Client: Which surface of the target does this antibody Fv cover?

Consultant: It covers several loops and the neighbouring strands and helices of an Activator of Hsp90 ATPase homologue 1/2-like C-terminal domain-containing protein from the Bacteroidota/Chlorobiota group. Every structure and binding verdict here is predicted, not measured.

Client: These are the sequences, numbered sequentially along each chain rather than by an antibody scheme.

Target: MDSFELTCVFPVSASYLYNAWLDSETHSLFTGGMAAIEPRIDSYFTAWNGYITGKIVELDPPKRILMHWRTTDFPAEAENSLLELTLEEISSGCQLTLRHTEIPKGQGSQYLKGWDLHYFIPMKVYFSTLLN

Starting design: VH: EVKLVESGGGLVKPGGSLKLSCAASGFTFSDHYMSWVRQTPEKRLEWVATILQFSNLSYSLDSVKGRFTFFRDNARNTLYLQMSSLRSEDTAMYFCSRSDGGIELDYWGQGTLVTVSS VL: DVLMTQTPLSLPVGLGDQASISCRSSQSVSLPFGGNALEWYLQKPGQSPKLLIYKASNRFSGVPDRFSGSGSGTDFTLKISRVEAEDLGVYYCFQSLGLTYTFGGGTKLEIK

Modelled complex:
Amino acid sequence: MDSFELTCVFPVSASYLYNAWLDSETHSLFTGGMAAIEPRIDSYFTAWNGYITGKIVELDPPKRILMHWRTTDFPAEAENSLLELTLEEISSGCQLTLRHTEIPKGQGSQYLKGWDLHYFIPMKVYFSTLLN
Amino acid sequence: EVKLVESGGGLVKPGGSLKLSCAASGFTFSDHYMSWVRQTPEKRLEWVATILQFSNLSYSLDSVKGRFTFFRDNARNTLYLQMSSLRSEDTAMYFCSRSDGGIELDYWGQGTLVTVSS
Amino acid sequence: DVLMTQTPLSLPVGLGDQASISCRSSQSVSLPFGGNALEWYLQKPGQSPKLLIYKASNRFSGVPDRFSGSGSGTDFTLKISRVEAEDLGVYYCFQSLGLTYTFGGGTKLEIK
């Protein structure tokens, strides 16, 4: 099993980011792919047009989201990985800590790079345009 | 067995309105994106819209925005397409289709024919 | 919108021959983390389209192994290793990345 942790700072409140992640329309806009997600424990979600699927496991608004998470690249028999987002208010906005664990062996590096390229970068662009 | 059955097609004059339905069975409807796809008389396929599984959020062709309204009733396992301001270029066989995770448009209905003619 | 260009428009083949169909997109259809949002469908005469290949190279359930898909980014190929009569019809590629989806114009596979 592979695992890693990433941090990133965004120019919005923790509450705004929490709600944006858990809103289908906003999540779709900041990634550029279709997402269907809601803030309800045990609900199933999709992101990136169904390439990503999972289930909401725990919610502690606006501080924490815990999800079972997979892509269509997971082996068919593989258990879902675990994705934890923790959100902390800081003077410049919100610090997001993303902890991704229980990843199928050998797939950790692609998700590590992909979170930055396909989530953090477009999220920074999206949230920065709201300030203007 | 996944089953999708479209209905509501017919002949309508330009500027008219028509409501299509797609009845779904054999799967958990609320877990899937649903789409409308149309096939023109020239056999060209056009994606019309995709409706997300539990938010009633949809994305569609620009040419139908403001004229077509898309919605679903998860309690009744039914997808809907409300068409208005119909044009001759909207003449097509209208299919509904589902997506299963990242497997796009995996099952299709038989289609319902919409003819827009004076 | 992403333009999907299929070639050829018509492909006459003999039964048992190999067939190859090309699909090119005007923009990359690469998914985040890997993979390609590219599907292939077959529509037989008088029927609805049926899924053959999803994400460029994965055969859908029940699709014979004589069908294979390949390619990445903007250039994709569907191959049929030994054409059978049941394979005749029109083949469409489809891109499913982002917020709008697009079909190719179709390739008619027919007997020589």

Where does heavy-chain Gln53Tyr with light-chain Pro32Val stand relative to the start?

Consultant: Far behind in predicted binding. Gln53 rests on target Ala36, and Pro32 against target Trp48, Tyr51 and His118. The mutant has no reliable pose, so neither mutation can be singled out.

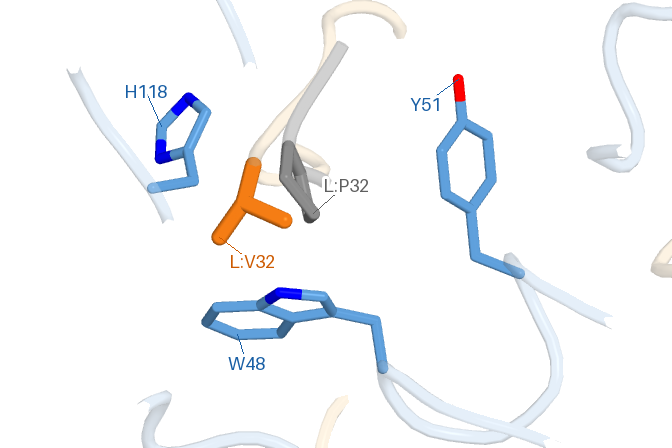
Light-chain Pro32Val near target Trp48, Tyr51 and His118, with the old side chain gray, the new orange and target residues blue. Only one of the repeated predictions is pictured each time, with dashes for its possible hydrogen bonds; the text counts only contacts that most of the models share.

Client: In which direction do light-chain Gly34Tyr and Leu97Trp push binding?

Consultant: Sharply downward, as modelled. Gly34's backbone hydrogen-bonds to target Tyr51, and Leu97 leans on target Trp48. The larger rings may crowd the interface, but their placement is uncertain.

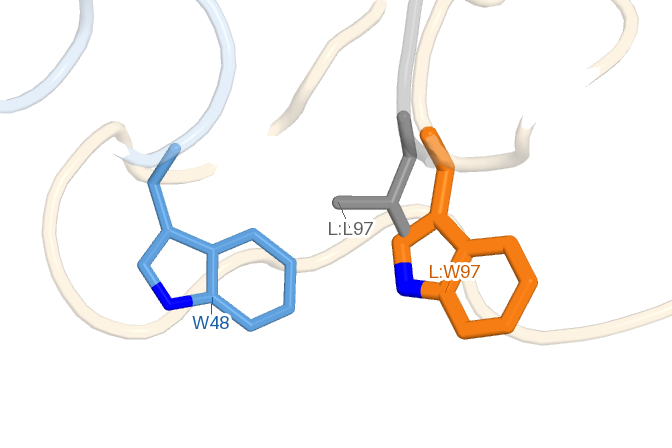
Light-chain Leu97Trp, overlaid on the earlier pose, beside target Trp48.

Client: Would light-chain Phe33Lys and Lys55Thr make the binder better?

Consultant: Probably not; the prediction is far worse. Phe33 occupies a pocket lined by target Tyr51, Ile52, Trp69, Tyr111, Gly114 and Trp115, while Lys55 forms a salt bridge with target Asp73. No dependable pose emerges. Burying one charge and removing another could both hurt.

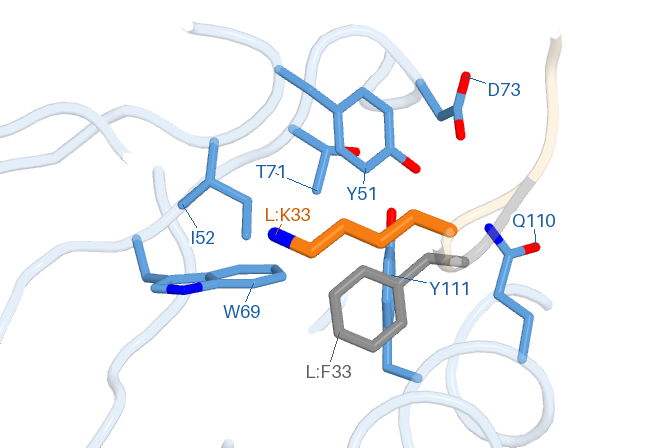
Light-chain Phe33Lys, overlaid on the earlier pose, among target Tyr51, Trp69 and Tyr111.

Client: Is the mutant with heavy-chain Phe54Asn and Leu57Gln stronger or weaker?

Consultant: Stronger by prediction, and it becomes the working design. In CDR-H2, Phe54 lies on target Ala36, Ile37 and Glu38, whereas Asn54 makes no lasting contact. Leu57 touches target Ser24 and Glu25; Gln57 instead hydrogen-bonds to the backbone of target Ala35. Glutamine may suit this polar patch, though either mutation could supply the gain.

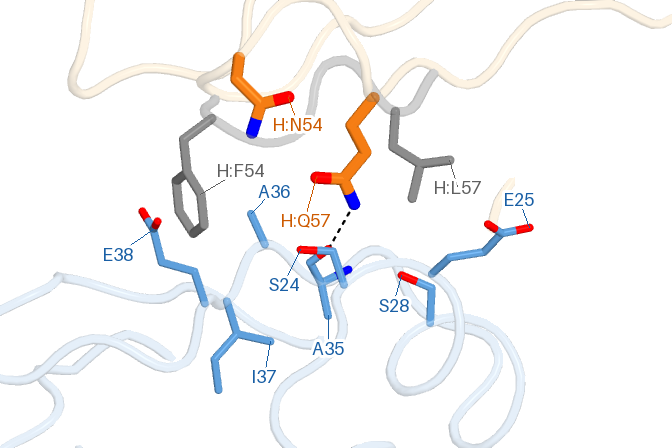
Heavy-chain Leu57Gln and Phe54Asn near target Ser24, Glu25 and Ala35 through Glu38.

Client: Where do light-chain Pro32Ile and Lys55Tyr leave us?

Consultant: Far behind the working design, computationally. They replace the proline against target Trp48, Tyr51 and His118 and the lysine paired with target Asp73. Lost loop rigidity or charge may matter, but the new contacts are too uncertain to tell.

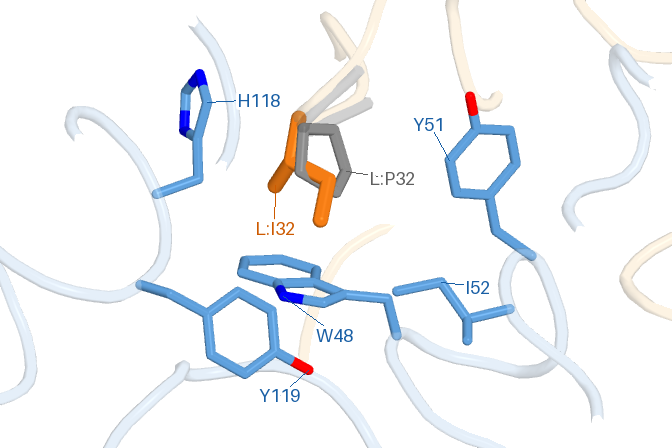
Light-chain Pro32Ile near target Trp48, Tyr51 and His118.

Client: Which way does light-chain Tyr101Leu move binding?

Consultant: Upward in the prediction, so it joins the working design. This CDR-L3 tyrosine touches target Met34 and hydrogen-bonds to target Asn49. Leucine keeps only the methionine contact, while the backbone of light-chain Ser96 picks up a bond to that asparagine. A smaller hydrophobic side chain may let the loop settle better.

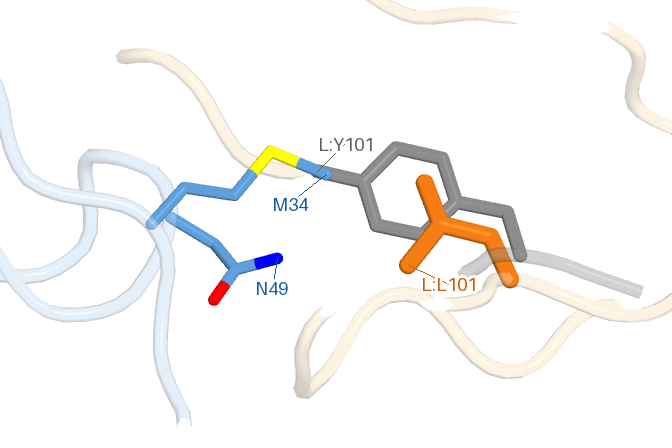
Light-chain Tyr101Leu beside target Met34 and Asn49.

Client: Would heavy-chain Gln57Phe with light-chain Gly98Glu help?

Consultant: Probably not; modelled binding is much worse, with no trustworthy pose. In the working design, Gln57 hydrogen-bonds to target Ser24, Ser28 and Ala35, which a phenylalanine side chain cannot do. Gly98's backbone bonds to target Asn49, where glutamate may not fit.

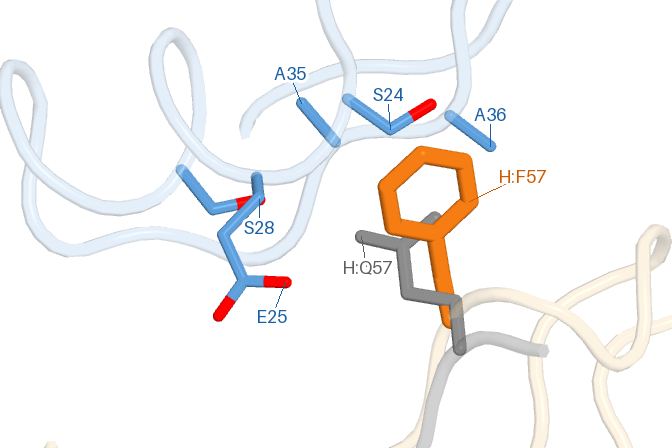
Heavy-chain Gln57Phe, overlaid on the earlier pose, near target Ser24, Ser28 and Ala35.

Client: Do light-chain Lys55Ser and Leu99Ile give a stronger or weaker binder?

Consultant: Weaker, by prediction. Serine loses the lysine's hold on target Thr72 and Asp73. Leu99 spans target Gly32, Gly33 and Met34, while isoleucine, branching closer to its backbone, reaches only Gly33. Either loss could contribute.

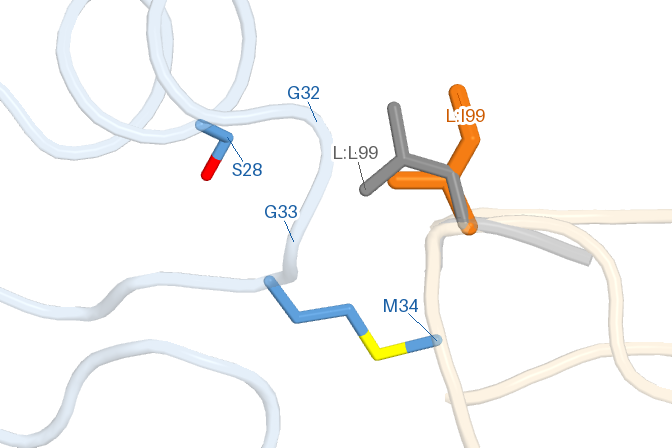
Light-chain Leu99Ile beside target Gly32, Gly33 and Met34.

Client: Where does light-chain Gly98His stand against the working design?

Consultant: Far behind, as computed. Glycine's backbone bonds to target Asn49, and with histidine the complex cannot be placed reliably. This lone mutation suggests the position needs glycine's small size or backbone freedom.

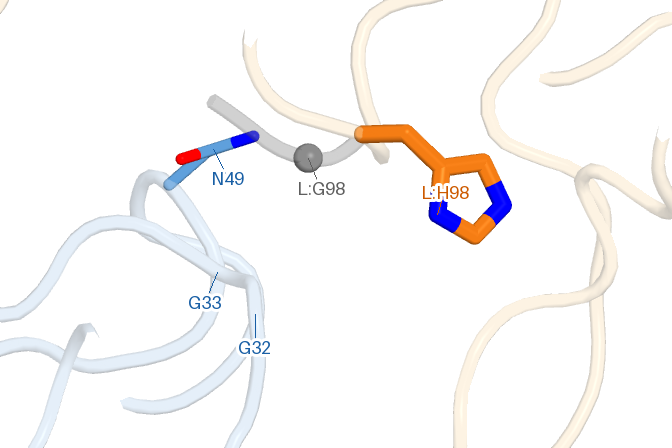
Light-chain Gly98His near target Gly32, Gly33 and Asn49.

Client: In which direction do heavy-chain Tyr33Arg and light-chain Phe33Ser push binding?

Consultant: Steeply downward, the prediction says. Arginine bonds to the backbone of target Asn49 but loses tyrosine's contacts with target Met34 and Thr46. Serine bonds to target Tyr51 and Asp73 but vacates much of the pocket. New hydrogen bonds apparently cannot repay the lost packing.

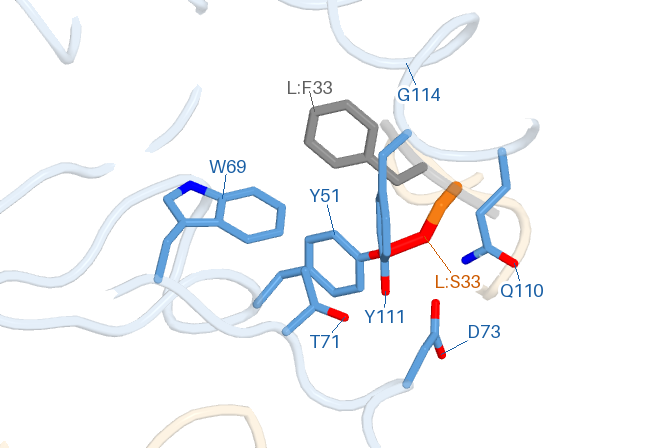
Light-chain Phe33Ser among target Tyr51, Trp69, Asp73 and Tyr111.

Client: Would light-chain Phe33Ile improve the binder?

Consultant: Probably not; it is predicted to be far worse. Isoleucine still reaches target Tyr51, Trp69 and Tyr111, but loses Ile52, Trp115 and Tyr119, along with the backbone bond to target Gln110. Hydrophobicity alone seems insufficient; this aromatic pocket likely prefers a long, flat ring.

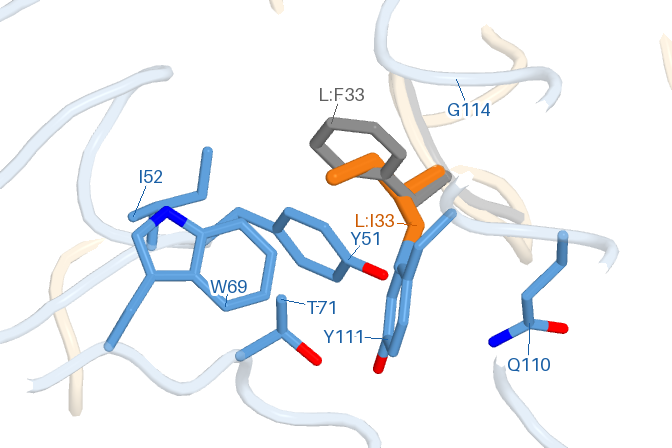
Light-chain Phe33Ile among target Tyr51, Ile52, Trp69 and Tyr111.

Client: Is the mutant with heavy-chain Asn56Arg and Glu104Pro stronger or weaker?

Consultant: Stronger as modelled, and both enter the working design. Neither position touches the target consistently, before or after, so contacts do not explain it. Altered charge or a stiffer CDR-H3 is only a guess.

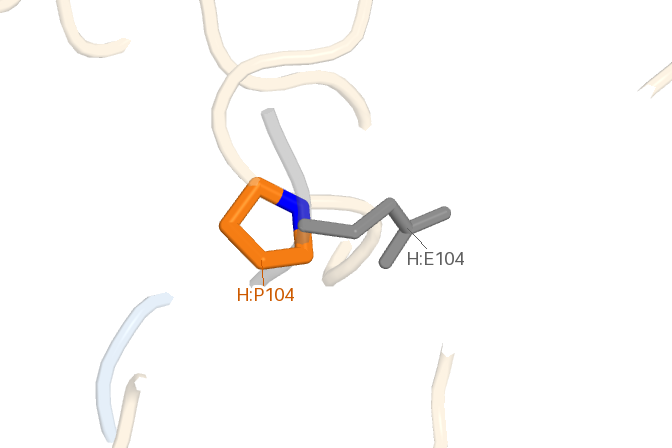
Heavy-chain Glu104Pro, with no target residue close enough to draw.

Client: Where does heavy-chain Tyr33Phe with light-chain Gly34Tyr stand?

Consultant: Behind the working design in predicted binding. Without its hydroxyl, the heavy-chain ring loses hydrogen bonds to target Thr46 and the Met34 backbone. The new light-chain tyrosine rests on target Tyr51, which glycine only grazes. Heavy-chain Gln57 and Gly102 also lose existing bonds, although Gln57 gains one to target Ser24. The missing hydroxyl is a plausible cause, but is not isolated.

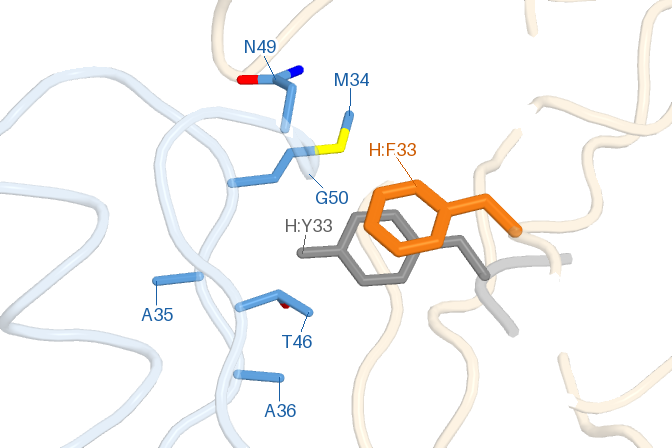
Heavy-chain Tyr33Phe near target Met34, Thr46 and Asn49.

Client: Which way does heavy-chain Leu52Pro push binding?

Consultant: Nowhere much; the prediction stays about level, and leucine is retained. Both residues touch target Ala36. Heavy-chain Gln57 loses hydrogen bonds while heavy-chain Trp47 and Tyr59 gain packing, perhaps balancing out.

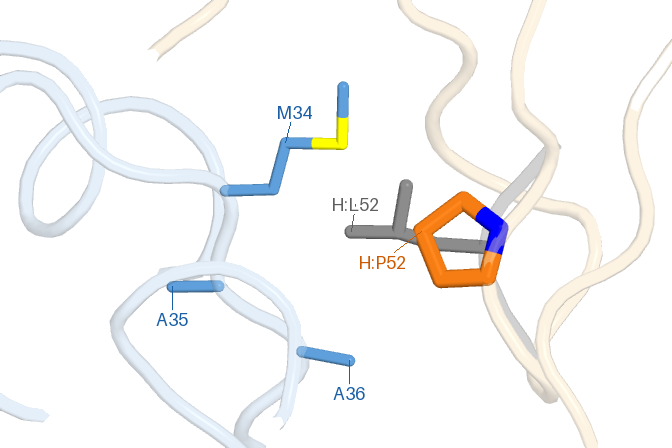
Heavy-chain Leu52Pro beside target Met34, Ala35 and Ala36.

Client: Would light-chain Phe33Leu and Lys55Glu make it better?

Consultant: Probably not; expected binding is far worse. Leucine loses most of the pocket, touching target Asp73, Gln107, Gln110 and Tyr111. Glutamate keeps a bond to target Thr72 but replaces the salt bridge with a like charge beside Asp73. Both plausibly hurt.

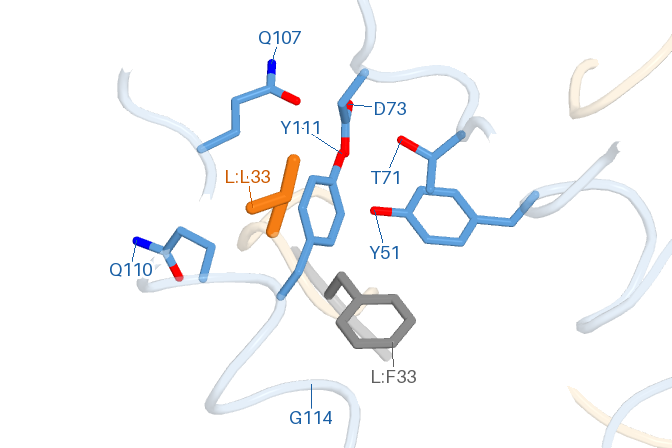
Light-chain Phe33Leu near target Asp73, Gln107, Gln110 and Tyr111.

Client: Which design comes out best overall?

Consultant: The one carrying heavy-chain Phe54Asn, Asn56Arg, Leu57Gln and Glu104Pro with light-chain Tyr101Leu. It is predicted to bind far better than the start, with a confidently modelled interface.

Final design: VH: EVKLVESGGGLVKPGGSLKLSCAASGFTFSDHYMSWVRQTPEKRLEWVATILQNSRQSYSLDSVKGRFTFFRDNARNTLYLQMSSLRSEDTAMYFCSRSDGGIPLDYWGQGTLVTVSS VL: DVLMTQTPLSLPVGLGDQASISCRSSQSVSLPFGGNALEWYLQKPGQSPKLLIYKASNRFSGVPDRFSGSGSGTDFTLKISRVEAEDLGVYYCFQSLGLTLTFGGGTKLEIK

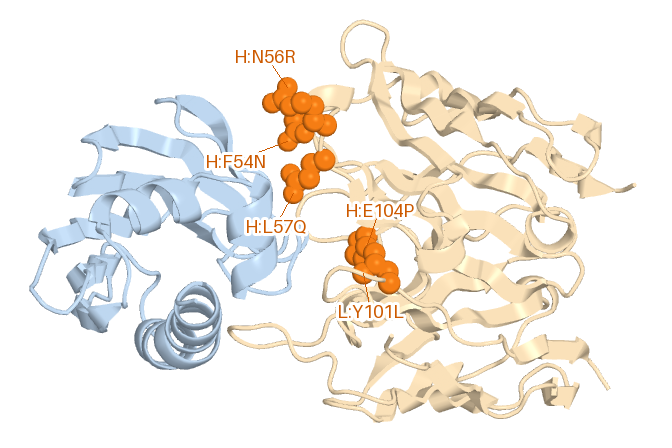
The whole final complex, target pale blue and binder pale orange, with side chains that differ from the start as orange spheres.

Client: What does this target want from a binder?

Consultant: On the light chain, the predictions most clearly favor Phe33 filling the aromatic pocket, tiny Gly98 beside target Asn49, and leucine over tyrosine at 101 against target Met34. Paired mutations less directly support light-chain Pro32 against the target's rings, positive Lys55 facing target Asp73, and Leu99 along the target's glycine loop.

On the heavy chain, they lean toward hydrogen-bonding side chains: Tyr33 for target Thr46 and Met34, and Gln57 for target Ser28 and Ala35. Heavy-chain Arg56 and Pro104 are favored together without steady contact.

They disfavor smaller or charged residues in the pocket, bulk at light-chain 98, and probably negative charge opposite target Asp73.